The target is a single-stranded DNA binding protein from Nitzschia.

Target sequence: MVKINLFSGSIKILEDSYHSLVTKDYKIIIAPASIIYQKQCKQISIIVWKHLEYQKHLKDRFFVSNKYLLVEGYLSFKNQAIISNMPKKKKHLVLKITKAYEIYKPF

Starting minibinder: ETLRERRLRYLEKLRKQFGSSPNLDAAIAALRRGEAVPVNFQFRSSGEGGLDSAVYDPKTRTINLTFRLVDEDQ

Predicted complex (target, then binder):
């Protein structure tokens, strides 16, 4: 597994995110989302490893249902869902977000 | 940074990572001309990440990227 694909694009958060404190310095944010382009919607799971001190710009309000974001990150498949309501054996598209910006205007 | 500038920077990073192709170069040139170039993603599982194809359709001004994505299966 030599290369992981860089992604940059727009997404819509489909449901309120799940948040979990991993350490005193980090929390994980997980949500279902959809890649937004023309009429093709591609459902994904996002994951954010948020550093509580250095990434305060990644607001909790970004990751709630019906929010639109411009994001950068890395795409991969995982066999197990990171969101509990998905089938465990089906491959899932996961976007590990490194940057996110709120979009105020609809497409 | 505008949406067009972000898309351009992204396609240039893809070219650096996976190499040039006539279709990817055409999409980059279209963005530099100030044209909107929608990007559609298609994904398939593989043991190794990669770009299978970058197909630019000038009729629709759309680039279709087919990626091989690493399966992080354990």

All structures and outcomes were computed rather than measured by experiment.

## Trial 1: Q17L, V39F, F41Y

Upon the replacements Q17L, V39F and F41Y, the complex was predicted to form more readily, and all three were kept. In the binder's first strand, F41 had rested against target F7; tyrosine also reached target I35 and Y37. Binder position 39 still only grazed target Y37, while position 17, in the first helix, traded a hydrogen bond to the target's I4 backbone for a backbone bond to target K3. Broader aromatic packing is a plausible cause, though no replacement was tested alone.

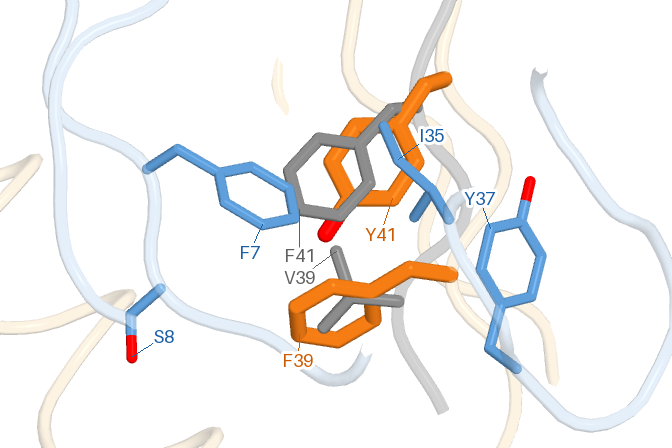
F41Y and V39F near target F7, S8, I35 and Y37, with old side chains gray, new ones orange and target residues blue. Here and below, any dashes link polar atoms that lie close in one sampled model; the text follows the consensus of the predictions, so the two can differ.

## Trial 2: F18L, F39W, G50S

When introduced together, F18L, F39W and G50S had about no effect on predicted binding, and were not kept. The binder shifted, moving its helical position 18 from target K3 and N5 to V2 and I4. Binder W39 and S50 made only glancing contacts. Elsewhere, new packing around target I4 may have offset losses at target F77 and K78.

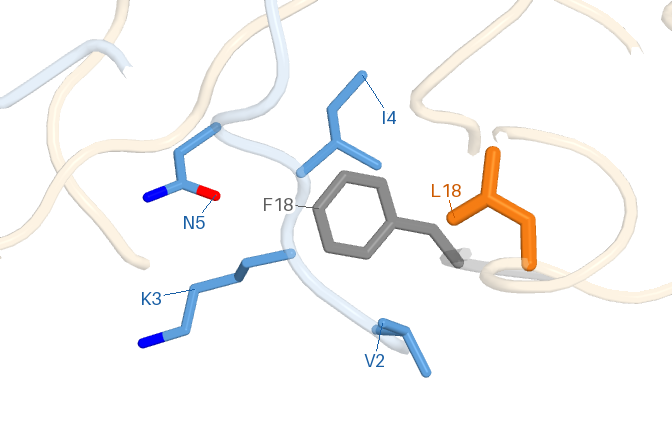
F18L beside target V2, K3, I4 and N5.

## Trial 3: E48D, D71V

The computed verdict on E48D with D71V was reduced binding, so the trial 1 design stood. Both sit in binder loops. The shorter D48 lost contact with target K3, and V71 stayed against target F77 but could not keep aspartate's salt bridge to target K91. The pair probably suffered from withdrawing acidic groups from these lysines.

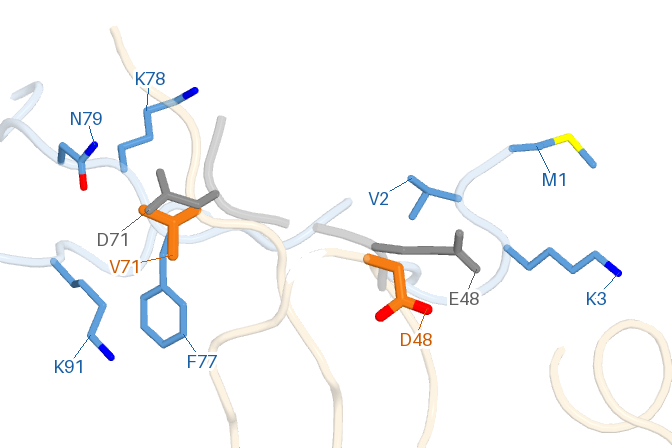
D71V and E48D with target residues including K3, F77 and K91.

## Trial 4: Y41F, R44I

The variant carrying Y41F and R44I was predicted to bind more loosely than the best design so far, and was dropped. It could not be placed reliably on the target. In the binder's first strand, Y41 had covered target F7, I35 and Y37, whereas R44 had only brushed target F77. As in trial 1, tyrosine looked preferable at 41, although R44I may have contributed.

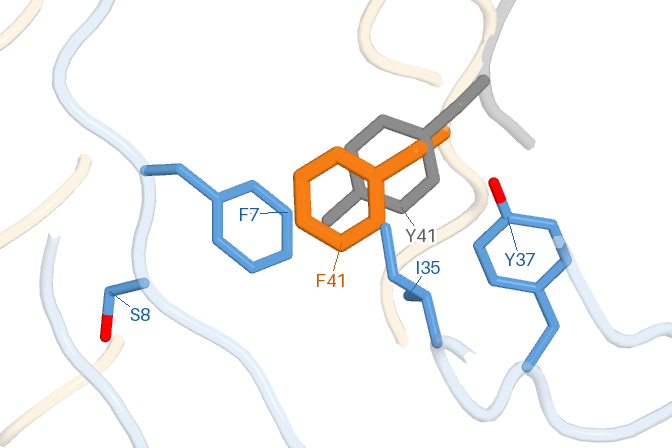
Y41F with target F7, S8, I35 and Y37.

## Trial 5: R6Q, F39R, D71I

With R6Q, F39R and D71I, the complex was expected to form far less readily, and the set was discarded. No dependable arrangement emerged, leaving only the old contacts to reason from. Binder R6 had leaned on target L70, F39 had skimmed target Y37, and D71 had paired with target K91. Isoleucine, like valine earlier, cannot make that salt bridge, which may explain part of the loss.

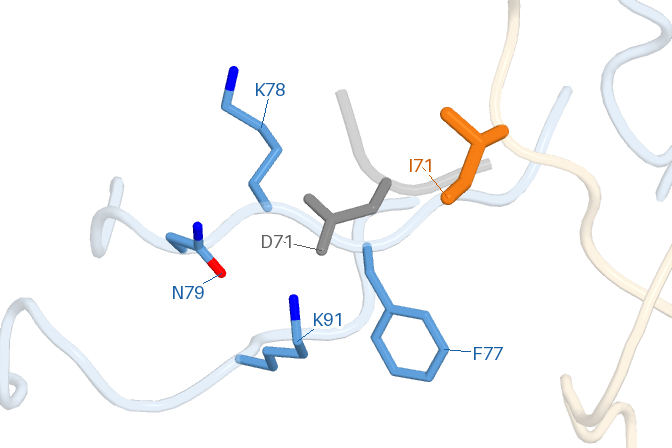
D71I laid onto the earlier design's pose, near target F77, K78, N79 and K91.

## Trial 6: E1I, K13L, F43D

Introducing E1I, K13L and F43D greatly impaired predicted binding, and none was kept. The binder's placement became uncertain. Its E1 had lacked a steady partner and K13 had touched target L6, but F43, in the first strand, had nestled among target I35, K42, L75, F77 and L93. A short, charged aspartate in that largely hydrophobic patch is the likeliest culprit, since burying a carboxylate strips away its water.

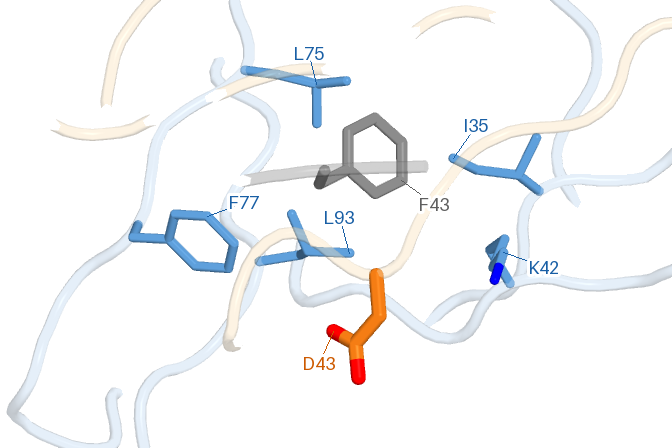
F43D laid onto the earlier design's pose, among target I35, K42, L75, F77 and L93.

## Trial 7: L3A, Y41L, D73E

For L3A, Y41L and D73E, the verdict was much weaker predicted binding, with no trustworthy model of the complex, and the trial 1 design remained. Binder L3 had contacted target F107, and D73 had engaged target K78 and N79. Leucine at binder position 41 presumably could not span target F7, I35 and Y37 as the ring had, but the three effects cannot be separated.

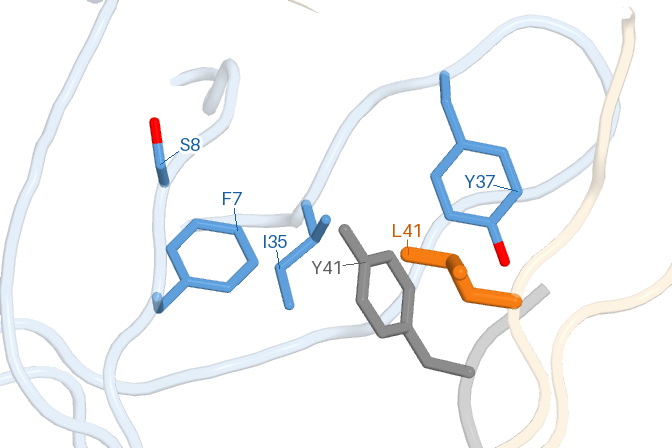
Y41L laid onto the earlier design's pose, beside target F7, S8, I35 and Y37.

## Trial 8: R6F, F18Y, L51Y

The binder with R6F, F18Y and L51Y was predicted to hold far more tightly than the best design so far, and took its place. In the first helix, R6 had touched only target L70; phenylalanine lay against target L70, V71 and Y101, a surface suited to a nonpolar ring. Binder Y18 exchanged packing against target K3 and N5 for V2 and I4, and hydrogen-bonded to target N5. The loop residue Y51 just grazed target M1.

The whole binder shifted, bringing its L3 onto target L70 and taking its F43 and S45 off target F77. Better anchoring of the helix is a reasonable reading, with the credit belonging to the set.

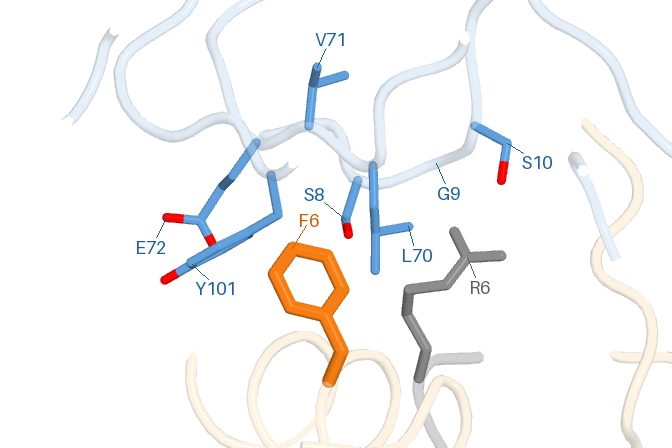
R6F with target residues including L70, V71, E72 and Y101.

## Trial 9: N40T, F67H, E72D

Upon N40T, F67H and E72D, the modelled complex formed far less readily, so the trial 8 design stayed. In the binder's third strand, F67 had contacted target I4, N5, F7 and L75. Histidine kept F7 and L75 and hydrogen-bonded to the I4 backbone, but packed less widely. Binder D72 retained the backbone pairing with target F77 yet lost the hydrogen bond to target S76, while position 40 remained marginal. Both the more polar ring and the shorter acid may have hurt.

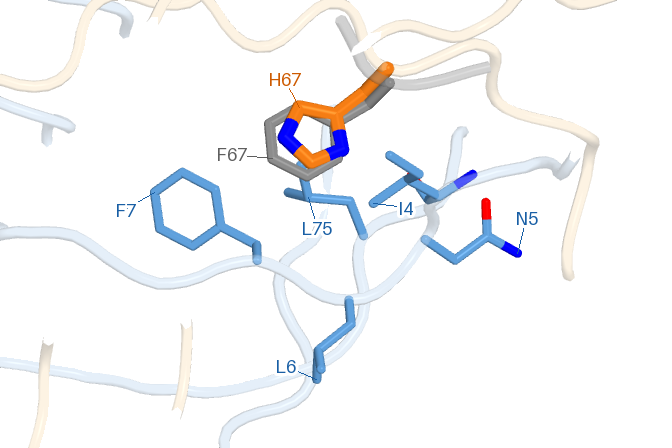
F67H among target I4, N5, L6, F7 and L75.

## Trial 10: Y18F, F39K, D71N

When placed in this binder, Y18F, F39K and D71N sharply impaired computed binding, and were set aside. The variant had no reliable position on the target. Phenylalanine lacks the hydroxyl that probably linked binder Y18 to target N5, and asparagine lacks the charge that paired binder D71 with target K91. Either loss could matter, as could a lysine at the lightly engaged position 39.

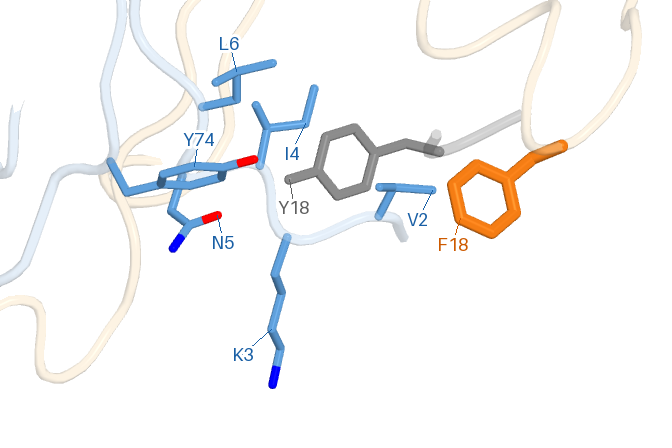
Y18F laid onto the earlier design's pose, near target residues including V2, I4 and N5.

## Trial 11: L14S, Y51D, D73S

The predicted verdict on L14S, Y51D and D73S was greatly reduced binding, and they were not carried forward. No convincing complex was found. The binder's helical L14 had lain against target I4 and L6, hydrophobic contacts that a small, polar serine would probably forfeit. In the binder's loops, D73 had hydrogen-bonded to target N79, and Y51 had scarcely reached target M1.

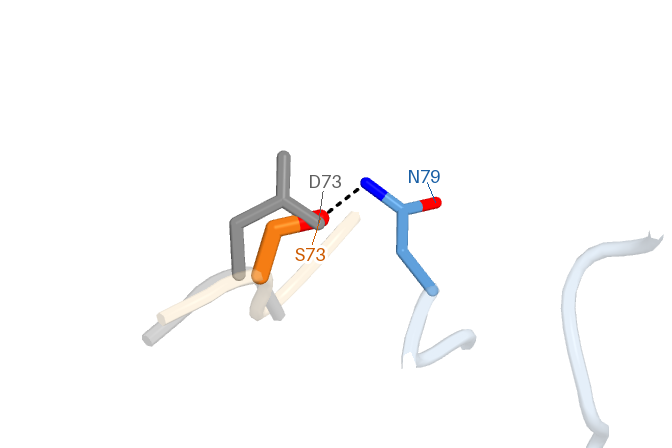
D73S beside target N79.

## Trial 12: F43Y, L69E, E72R

The F43Y, L69E and E72R variant was expected to bind far more loosely than the best design so far, and was rejected. Its docking was unresolved. Binder L69, in the third strand, had sat against target N5, L75 and F77, seemingly a poor home for glutamate. F43Y added a hydroxyl where the ring had met target I35, L75 and L93, and E72R reversed the charge of the binder residue bonded to target S76. Any of these could have contributed.

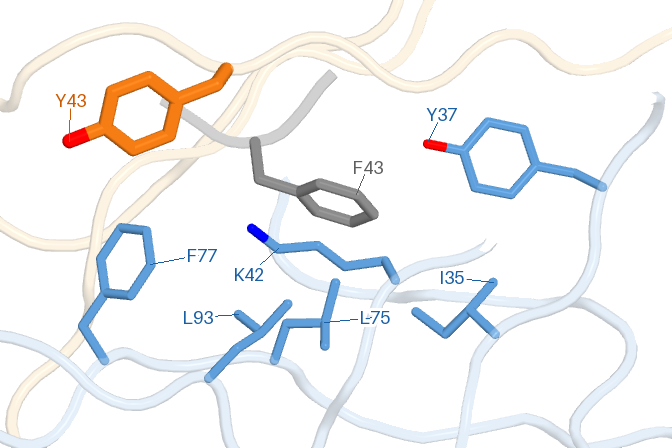
F43Y laid onto the earlier design's pose, among target I35, Y37, K42, L75, F77 and L93.

## Trial 13: Y41W, F67Q

After Y41W and F67Q, the complex was predicted to form far less readily, and neither was retained. The new contacts could not be established. Binder Y41 had combined its ring packing with a hydrogen bond to the target's S8 backbone, which bulkier tryptophan might not reproduce. Glutamine, like histidine before it, made binder position 67 more polar, probably a poor match for target F7 and L75.

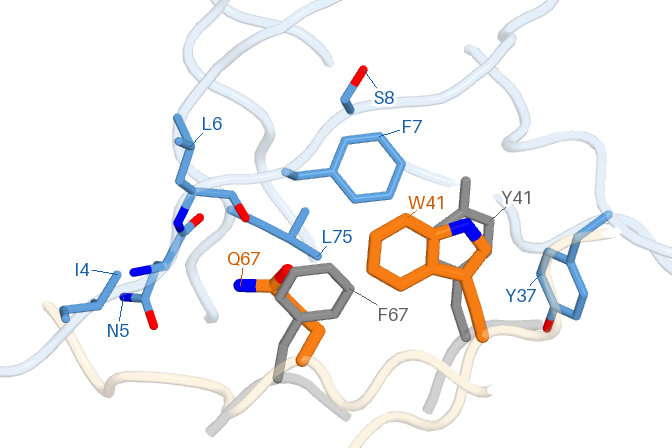
F67Q and Y41W with target residues including F7, S8, Y37 and L75.

## Trial 14: N40L, D71F, E72W

Once introduced, N40L, D71F and E72W severely impaired modelled binding, leaving the trial 8 design in place. Binder F71 found target F77 but gave up the salt bridge to target K91. Binder W72 made no lasting contact, losing the hydrogen bonds to both target S76 and the F77 backbone, and L40 had no steady partner either. Aromatic bulk apparently could not substitute for the polar contacts of the binder's terminal loop.

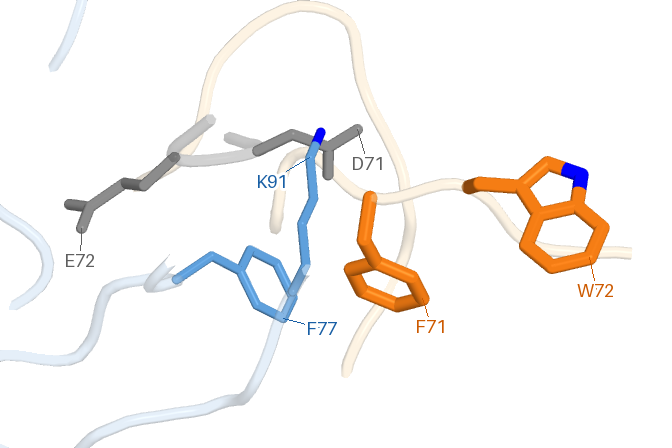
E72W and D71F near target F77 and K91, with the old binder laid onto the new pose.

## Trial 15: N23S, I63L

The verdict on N23S with I63L was improved predicted binding, and both were kept. Neither binder position, 23 in the second helix or 63 in the third strand, steadily touched the target before or after. Elsewhere, binder L17 gained target I4 and L6, and F43 gained target F7, while other contacts lapsed, including binder L14 with target L6. An internal adjustment is possible, but the contacts do not explain the gain.

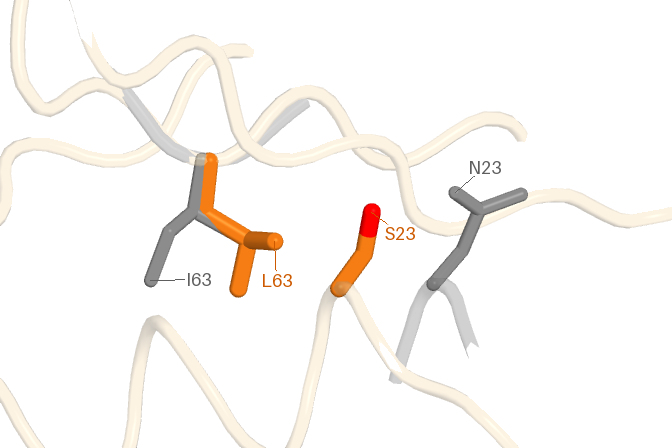
N23S and I63L, with no target residue close enough to be drawn.

## Trial 16: P38R, Y41P, R68W

The binder bearing P38R, Y41P and R68W was predicted to be far looser than the best design so far, and was dropped. Its P41 merely brushed target F7 and Q38, losing tyrosine's packing and its bond to target S8; lacking a backbone NH, proline may also have distorted the strand. Binder R38 lost proline's contact with target Q38. Binder W68 gained contact with target K3 and backbone pairing with target I4, evidently too little to compensate.

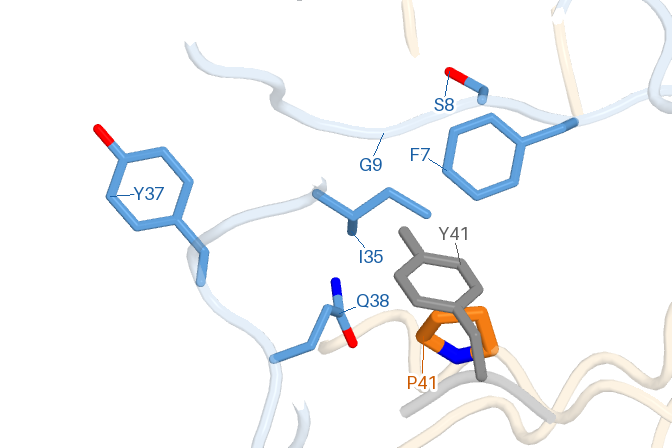
Y41P beside target F7, S8, G9, I35, Y37 and Q38.

## The final design

The best design overall came from trial 15 and was predicted to bind far better than the start. It carried R6F, Q17L, F18Y, N23S, V39F, F41Y, L51Y and I63L.

Final sequence: ETLREFRLRYLEKLRKLYGSSPSLDAAIAALRRGEAVPFNYQFRSSGEGGYDSAVYDPKTRTLNLTFRLVDEDQ

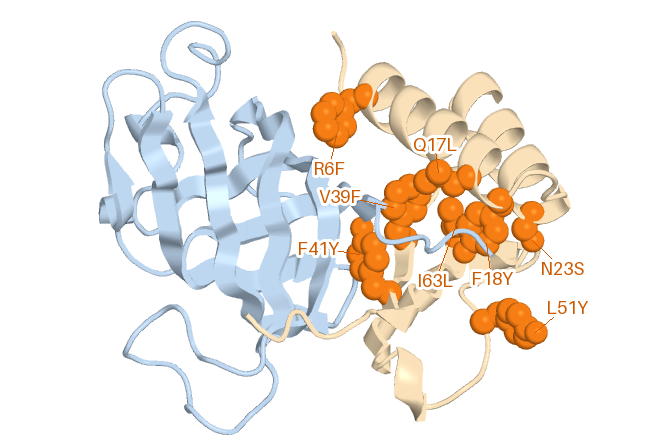
The whole final complex, with the target pale blue, the binder pale orange and side chains that differ from the start as orange spheres.

## What this target wants

Because replacements always came in groups, preferences at single positions are inferences. The predictions favor a hydrophobic, largely aromatic face on the binder's strands: Y41 against target F7, I35 and Y37, with a hydrogen bond to the S8 backbone; F43 against target I35, L75 and L93; and F67 and L69 around target L75. On the first helix, they favor F6 against target L70, V71 and Y101, and L17 and Y18 against target I4. Binder Y10, never varied, also engaged target L6, F7 and S8.

In the terminal loop they favor acidic side chains: binder D71 to pair with target K91, and binder E72 to reach target S76 while its backbone pairs with target F77. They disfavor charged or more polar residues at binder positions 43, 67 and 69, exchanging Y41 for proline, leucine or another aromatic, and trading the loop's acids for hydrophobic bulk.